# Interface edits in a minibinder against a DUF86 protein

The starting design is a 74-residue helical minibinder against a DUF86 domain-containing protein from Acetobacteraceae. It sits on a largely helical face of the target, using mainly its second and third helices and the loop before helix 2.

Target sequence: MPRSPEERLQDIREAATDLRDFVGSIETAAFHRIPHADRMGFRALKNALTELGEAVKALPADIVARHPRIDWKGFAGLRDLVTHQYFGLDTKRLLPIIQTEIPALLVAVEIELRLEDSSS

Starting design: MSRAEREREELERLIYETLAANGERMSPEIVELMVDIILADPGAFEIFVRKVLPPDPAGIRRIRAAYERARRAQ

Folding the sequences together gives this model.
């Protein structure tokens, strides 16, 4: 069975929450060392970004259209590029994305998940 | 401003122009991360053209030329 829109929203919430919590759990200097000094951290970031973008690409257009301030194309495009990369992911550029774009995405996802719960 | 910085800025400008000409947008933070990725990896550039950029042959030609200049300037 294909994954439902609700399951895709849950996938986004899980990946986005993992990104937010990971950044909140370590010092900024430690985060910036991840691409070179912490291979497991790099794999975790890459996997979370991949899962996030994969679920975003699968969302119904009406959900996407309700939240025009979310950079859906950006998250989907990052997934396409990140799955090809073994290095070159710049954590200095990634940090503001996680700090600002991810919380807004989580708000939108929570709104949609509450709508799904109300309709069941 | 170095040649590398000028060529990177031109590449970014063309990406924004091509997105805008096609009714699309992308946040500057995400564009800059994508540009880091494609400048480090020509295979990623081909994915970017195929899967991320809108189907705009003139925009893609300009972006590819700017990409090649930015790669040489590194």
């Amino acid at each position: 069975m294909p994954r439902s829109p609700e399951e895709r929203l849950q996938d986004i919430r899980e990946a986005a929450t993992d990104l937010r919590d990971f950044v909140g759990s370590i010092e900024t200097a430690a985060f910036h060392r991840i691409p070179h000094a912490d291979r497991m951290g790099f794999r975790a970031l890459k996997n979370a970004l991949t899962e996030l973008g994969e679920a975003v690409k699968a969302l119904p257009a009406d959900i996407v259209a309700r939240h025009p301030r979310i950079d859906w194309k950006g998250f989907a495009g990052l997934r396409d590029l990140v799955t090809h990369q073994y290095f070159g992911l710049d954590t200095k550029r990634l940090l503001p994305i996680i700090q600002t774009e991810i919380p807004a995405l989580l708000v939108a996802v929570e709104i949609e998940l509450r709508l799904e719960d109300s309709s069941s | 401003m170095s040649r590398a910085e000028r060529e990177r800025e031109e590449l970014e400008r063309l990406i924004y122009e091509t997105l805008a000409a096609n009714g699309e947008r992308m946040s500057p933070e995400i564009v800059e991360l994508m540009v880091d990725i494609i400048l480090a990896d020509p295979g990623a550039f081909e994915i970017f053209v195929r899967k991320v950029l809108p189907p705009d042959p003139a925009g893609i030609r300009r972006i590819r030329a700017a990409y090649e200049r930015a790669r040489r300037a590194q």

The binder's I30, L33, M34 and I37, all in helix 2, cover a hydrophobic patch around target L78, L81 and I97. Helix 3 lies beside target G77, D80, L81 and H84, while the loop meets target D71 and K73. All structures and binding effects described here are computed, not measured.

## Round 1: E29Q

E29Q, early in helix 2, outperforms the starting design in silico and gives the new working design. The glutamate sits close to another negative charge, target E101. Glutamine keeps the contact with target I97, reaches P96 and hydrogen-bonds to T100 and E101. Trading repulsion for hydrogen bonds probably explains the gain.

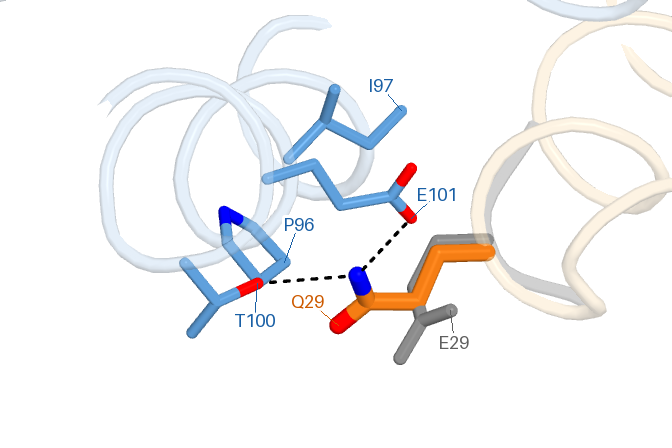
E29Q with target P96, I97, T100 and E101, showing the old side chain in gray, the new one in orange and target residues in blue. In every panel, a dashed line is a polar contact in that particular model; the discussion ignores those that don't recur across predictions.

## Round 2: R25Y

With R25Y in the loop, computed binding goes down. Arginine donates hydrogen bonds to the backbone of target P68 and R69, whereas tyrosine only grazes D71 and K73. The ring seems a poor substitute for a flexible, positive side chain, and R25 stays.

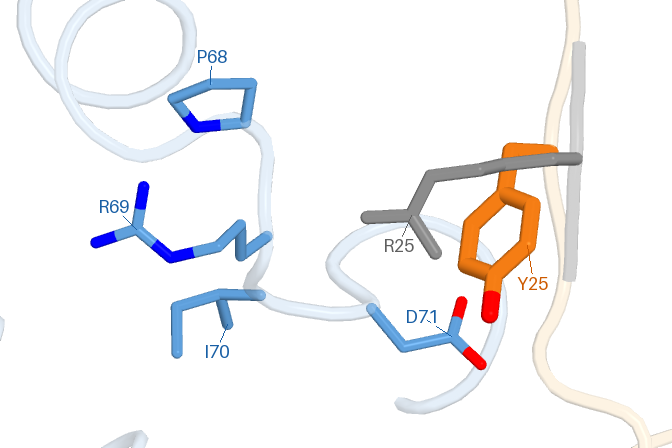
R25Y beside target P68, R69, I70 and D71.

## Round 3: S27D

The loop replacement S27D underperforms in silico by a wide margin and is dropped. Serine hydrogen-bonds to target D71 and E101. Aspartate holds no lasting contact, and the binder adopts a different pose, probably because those two acidic residues repel the added carboxylate.

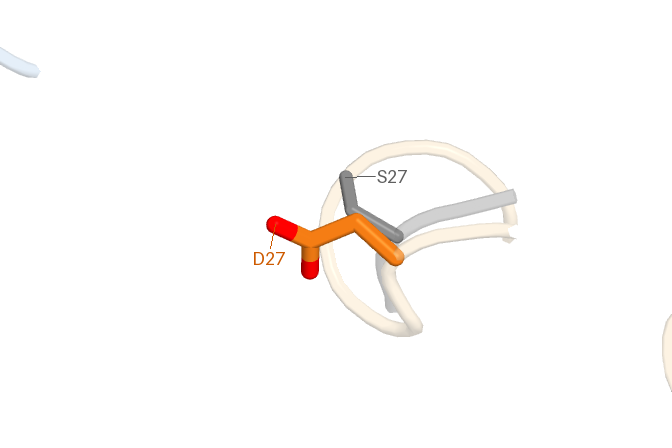
S27D, with the old binder laid onto the new pose.

## Round 4: V52L

Computed binding falls sharply with V52L in helix 3, so valine stays. Both residues make a backbone hydrogen bond to target K73 and rest against G77, and leucine also reaches L81. Binder K51 now lies near the like-charged target K57, but the contacts do not clearly explain so large a loss.

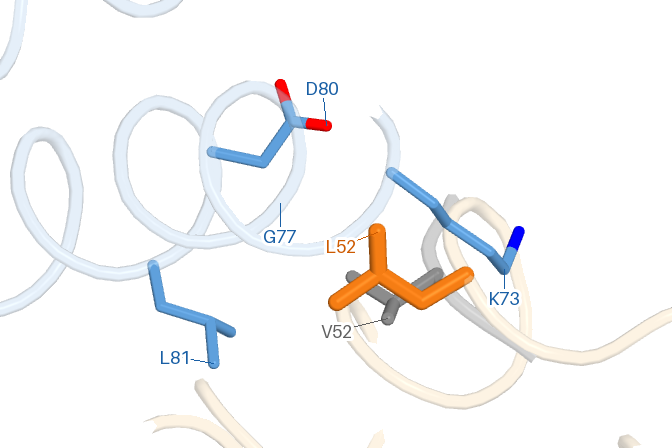
V52L with target K73, G77, D80 and L81.

## Round 5: A44L

A44L, also in helix 3, underperforms the working design in silico and is set aside. Alanine hardly reaches target L81 and H84, while leucine presses against H84 and Q85. Elsewhere, binder I38 gains a contact, L33 and M34 lose some, and D41 loses its hydrogen bond to target H84. The extra bulk may disturb the surrounding fit.

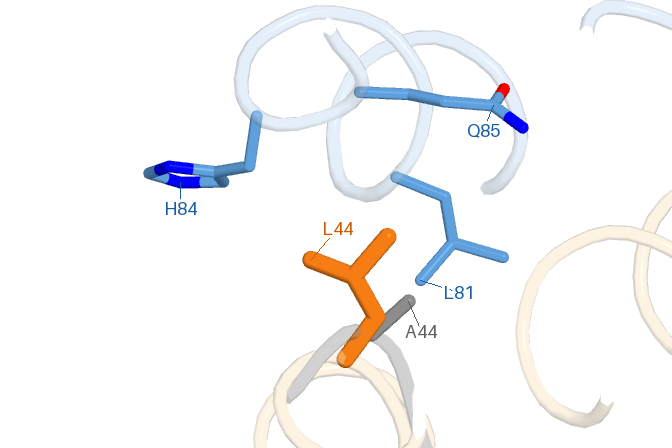
A44L near target L81, H84 and Q85.

## Round 6: E24K

Reversing a loop charge with E24K sends computed binding down. Glutamate lies against target K73 and forms a salt bridge with it. Lysine finds no stable partner, and binder L19 also parts from K73. The missing charge pair is the likely cause, and E24 is retained.

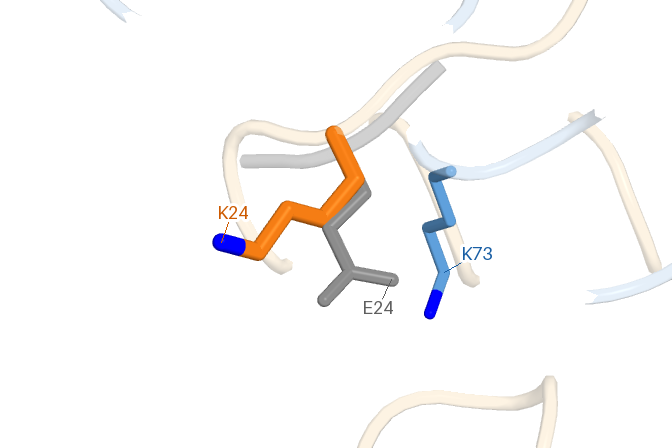
E24K and target K73.

## Round 7: R25K

R25K leaves computed binding about level and is not adopted. Lysine gives up arginine's hydrogen bonds to the target backbone and only skims P68, D71 and K73. Those bonds therefore look dispensable, and tyrosine's loss in round 2 may instead reflect its shape or lack of charge.

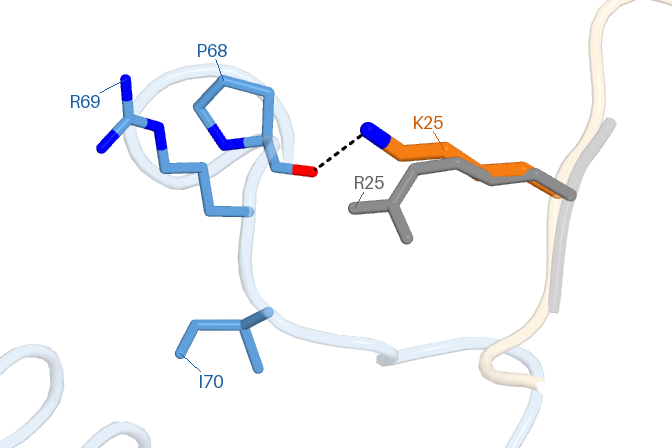
R25K alongside target P68, R69 and I70.

## Round 8: E24Y

In silico, E24Y underperforms the working design, which keeps its glutamate. Tyrosine still leans on target K73 but cannot form the salt bridge, and binder L19 and I30 lose touch with target K73 and E101, respectively. Together with round 6, this suggests that the position needs a negative charge.

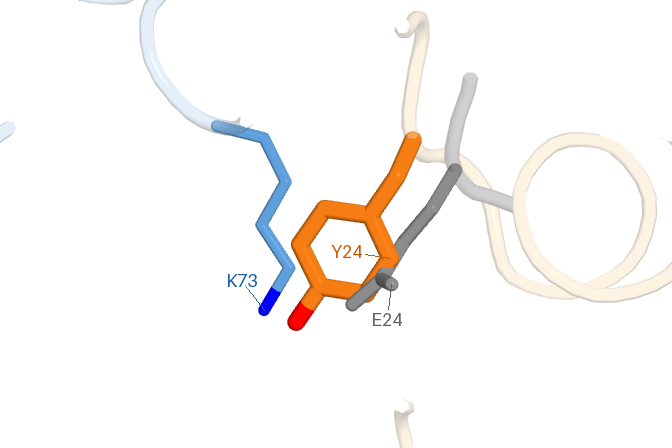
E24Y next to target K73.

## Round 9: G43S

G43S in helix 3 makes little difference to computed binding and is not kept. Glycine is barely within reach of target H84, and serine has no consistent contact. Binder D41 loses its hydrogen bond to H84 at no evident cost, so that bond alone is unlikely to explain round 5.

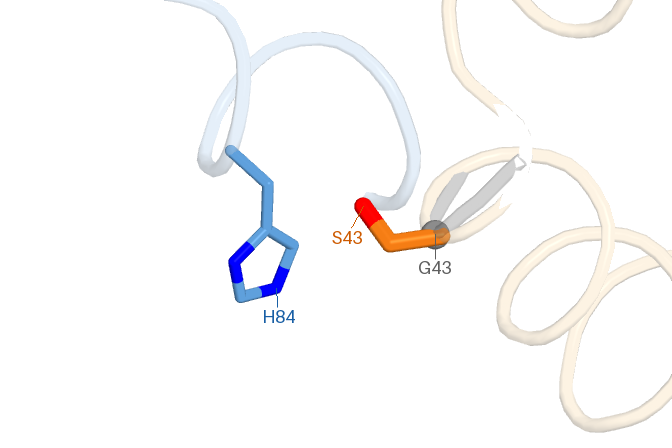
G43S with target H84.

## Round 10: L19R

Computed binding drops with L19R in helix 1, and leucine remains. Arginine exchanges leucine's contact with target K73 for a salt bridge to D71. Although some packing is gained elsewhere, binder S27 loses a hydrogen bond to D71, and binder M26 leaves target K73 and G74. The new bridge appears to come at the loop's expense.

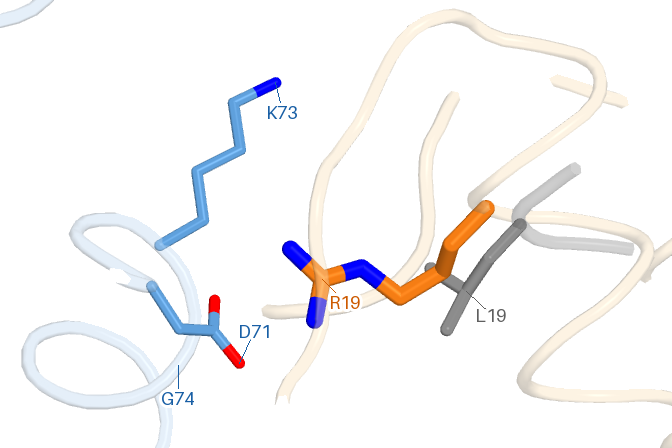
L19R near target D71, K73 and G74.

## Round 11: I30M

I30M in helix 2 raises computed binding and enters the working design. Like isoleucine, methionine touches target G74, L78 and I97, but it trades contacts with the acidic D71 and E101 for one with F75. Its longer, unbranched chain probably fits this hydrophobic site better.

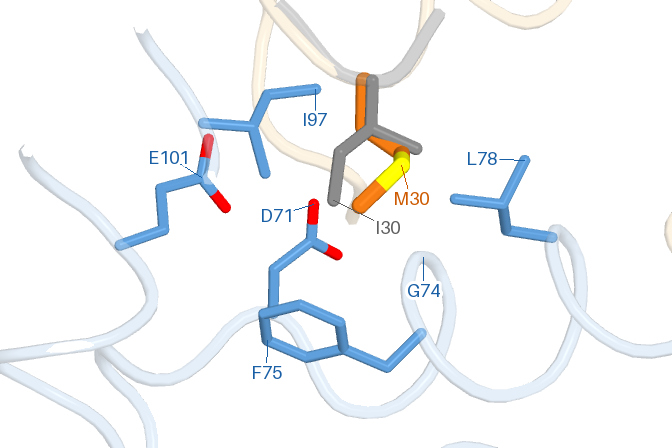
I30M among target D71, G74, F75, L78, I97 and E101.

## Round 12: F48L

F48L in helix 3 roughly matches the working design in silico and is not carried forward. Leucine covers target L81 as phenylalanine does, which suggests that this contact does not require an aromatic ring.

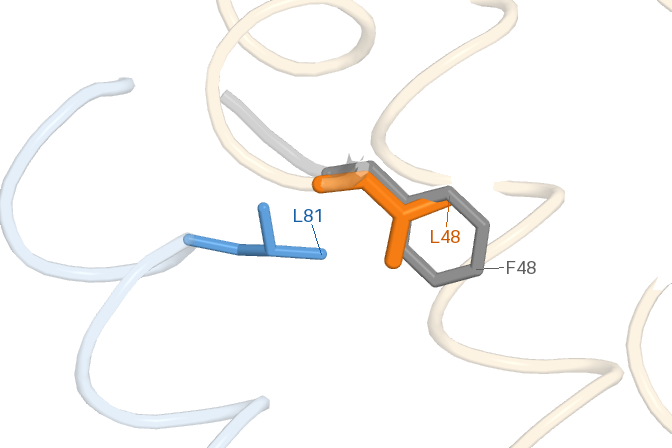
F48L and target L81.

## Round 13: L33E

With L33E in helix 2, computed binding goes down steeply, so leucine stays. It nestles among target L78, L89, R93 and I97, whereas the glutamate variant cannot be placed reliably on the target. The cost of burying a charge among mostly nonpolar side chains is a plausible cause.

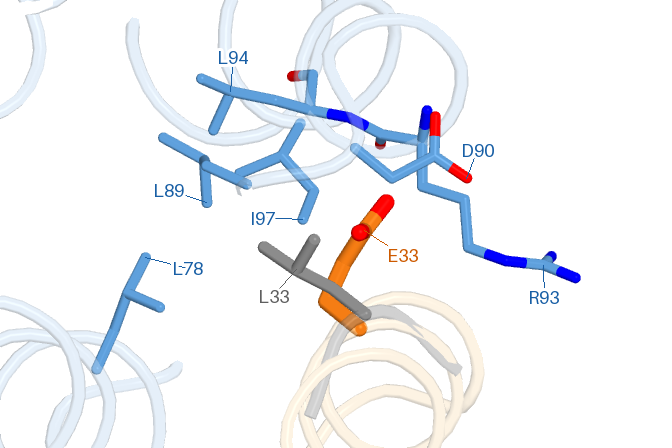
L33E laid onto the earlier design's pose, with target L78, L89, D90, R93, L94 and I97.

## Round 14: F48Y

Computed binding holds about steady with F48Y, and the working design keeps phenylalanine. Tyrosine preserves the contact with target L81, and its hydroxyl finds no partner on the target. All three sizeable side chains tried here seem to serve similarly.

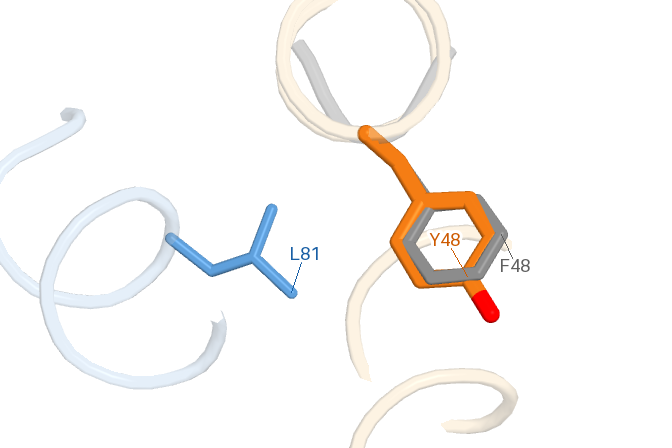
F48Y beside target L81.

## Round 15: M30Q

M30Q heavily underperforms in silico and is discarded. Glutamine still meets target G74 and I97 and adds a hydrogen bond to E101, but it loses methionine's contacts with F75 and L78. Since the two side chains are similar in length, hydrophobic character is probably what matters.

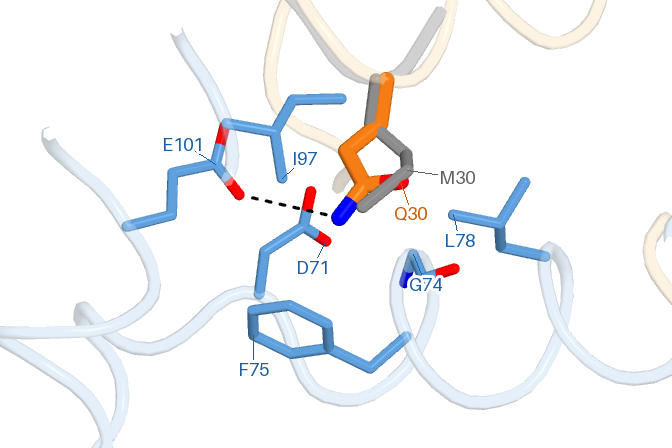
M30Q with target D71, G74, F75, L78, I97 and E101.

## Round 16: E24D

E24D performs on a par with the working design in silico, and glutamate stays. The shorter aspartate maintains both the packing and the salt bridge with target K73. Set against the lysine and tyrosine results, this points to charge mattering more than length.

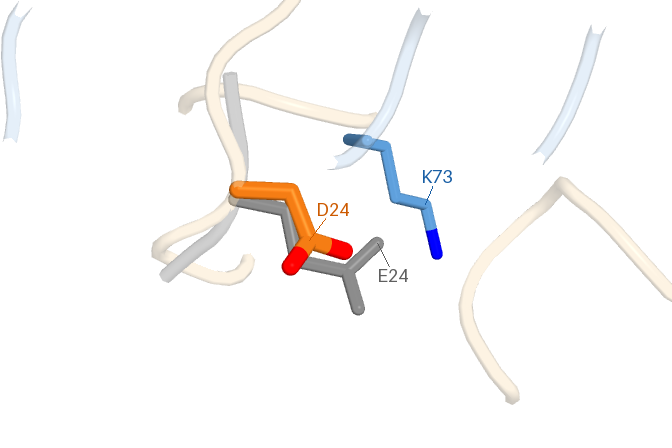
E24D near target K73.

## Round 17: D36S

Computed binding goes up with D36S in helix 2, and the replacement is kept. Aspartate forms a salt bridge with target R93 but also sits near the negative D90. Serine instead touches D90 and hydrogen-bonds to it, while binder L33 gains contact with target L94. Relieving the repulsion appears to outweigh losing the bridges from binder D36 and E32 to target R93.

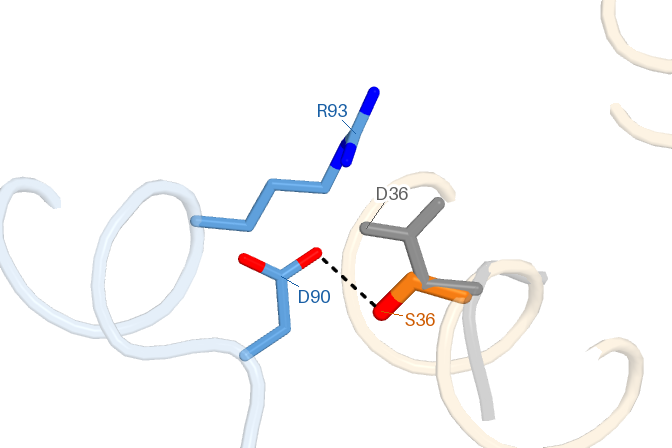
D36S with target D90 and R93.

## The final design

The best design carries E29Q, I30M and D36S. It far outperforms the starting design in silico, and its interface is predicted with confidence.

Final design: MSRAEREREELERLIYETLAANGERMSPQMVELMVSIILADPGAFEIFVRKVLPPDPAGIRRIRAAYERARRAQ

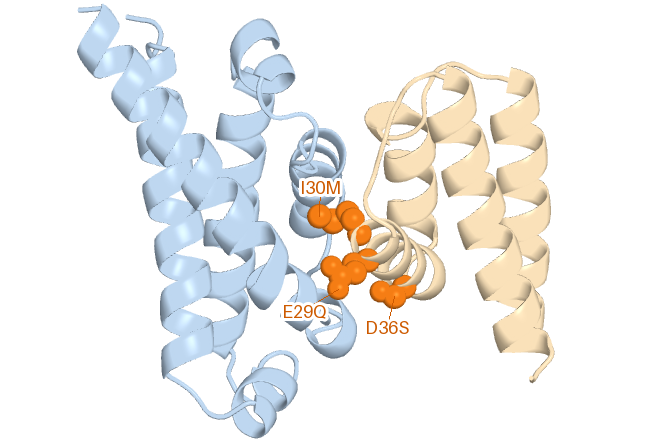
The whole final complex, with the target in pale blue, the binder in pale orange and the side chains that differ from the start as orange spheres.

## What this target wants from a binder

The predictions favor a hydrophobic center on binder helix 2, with methionine at 30 and leucine at 33 covering target F75, L78, L94 and I97. Binder M34, I37 and I47 extend this surface around target L81, though they remain untested. Binder position 48 accepts phenylalanine, leucine or tyrosine.

Beside the target's acidic D71, D90 and E101, the predictions favor neutral hydrogen-bonding side chains: serine at binder positions 27 and 36, and glutamine at 29. Binder position 24 does best with either acidic residue, paired with target K73, while 25 takes arginine or lysine.

The largest predicted losses come from an acid at binder position 27, polar or charged replacements at 30 and 33, and leucine in place of valine at 52. Tyrosine at 24 or 25 and lysine at 24 are also best avoided, as are leucine at 44 and arginine at 19, which lower computed binding even though they make new contacts.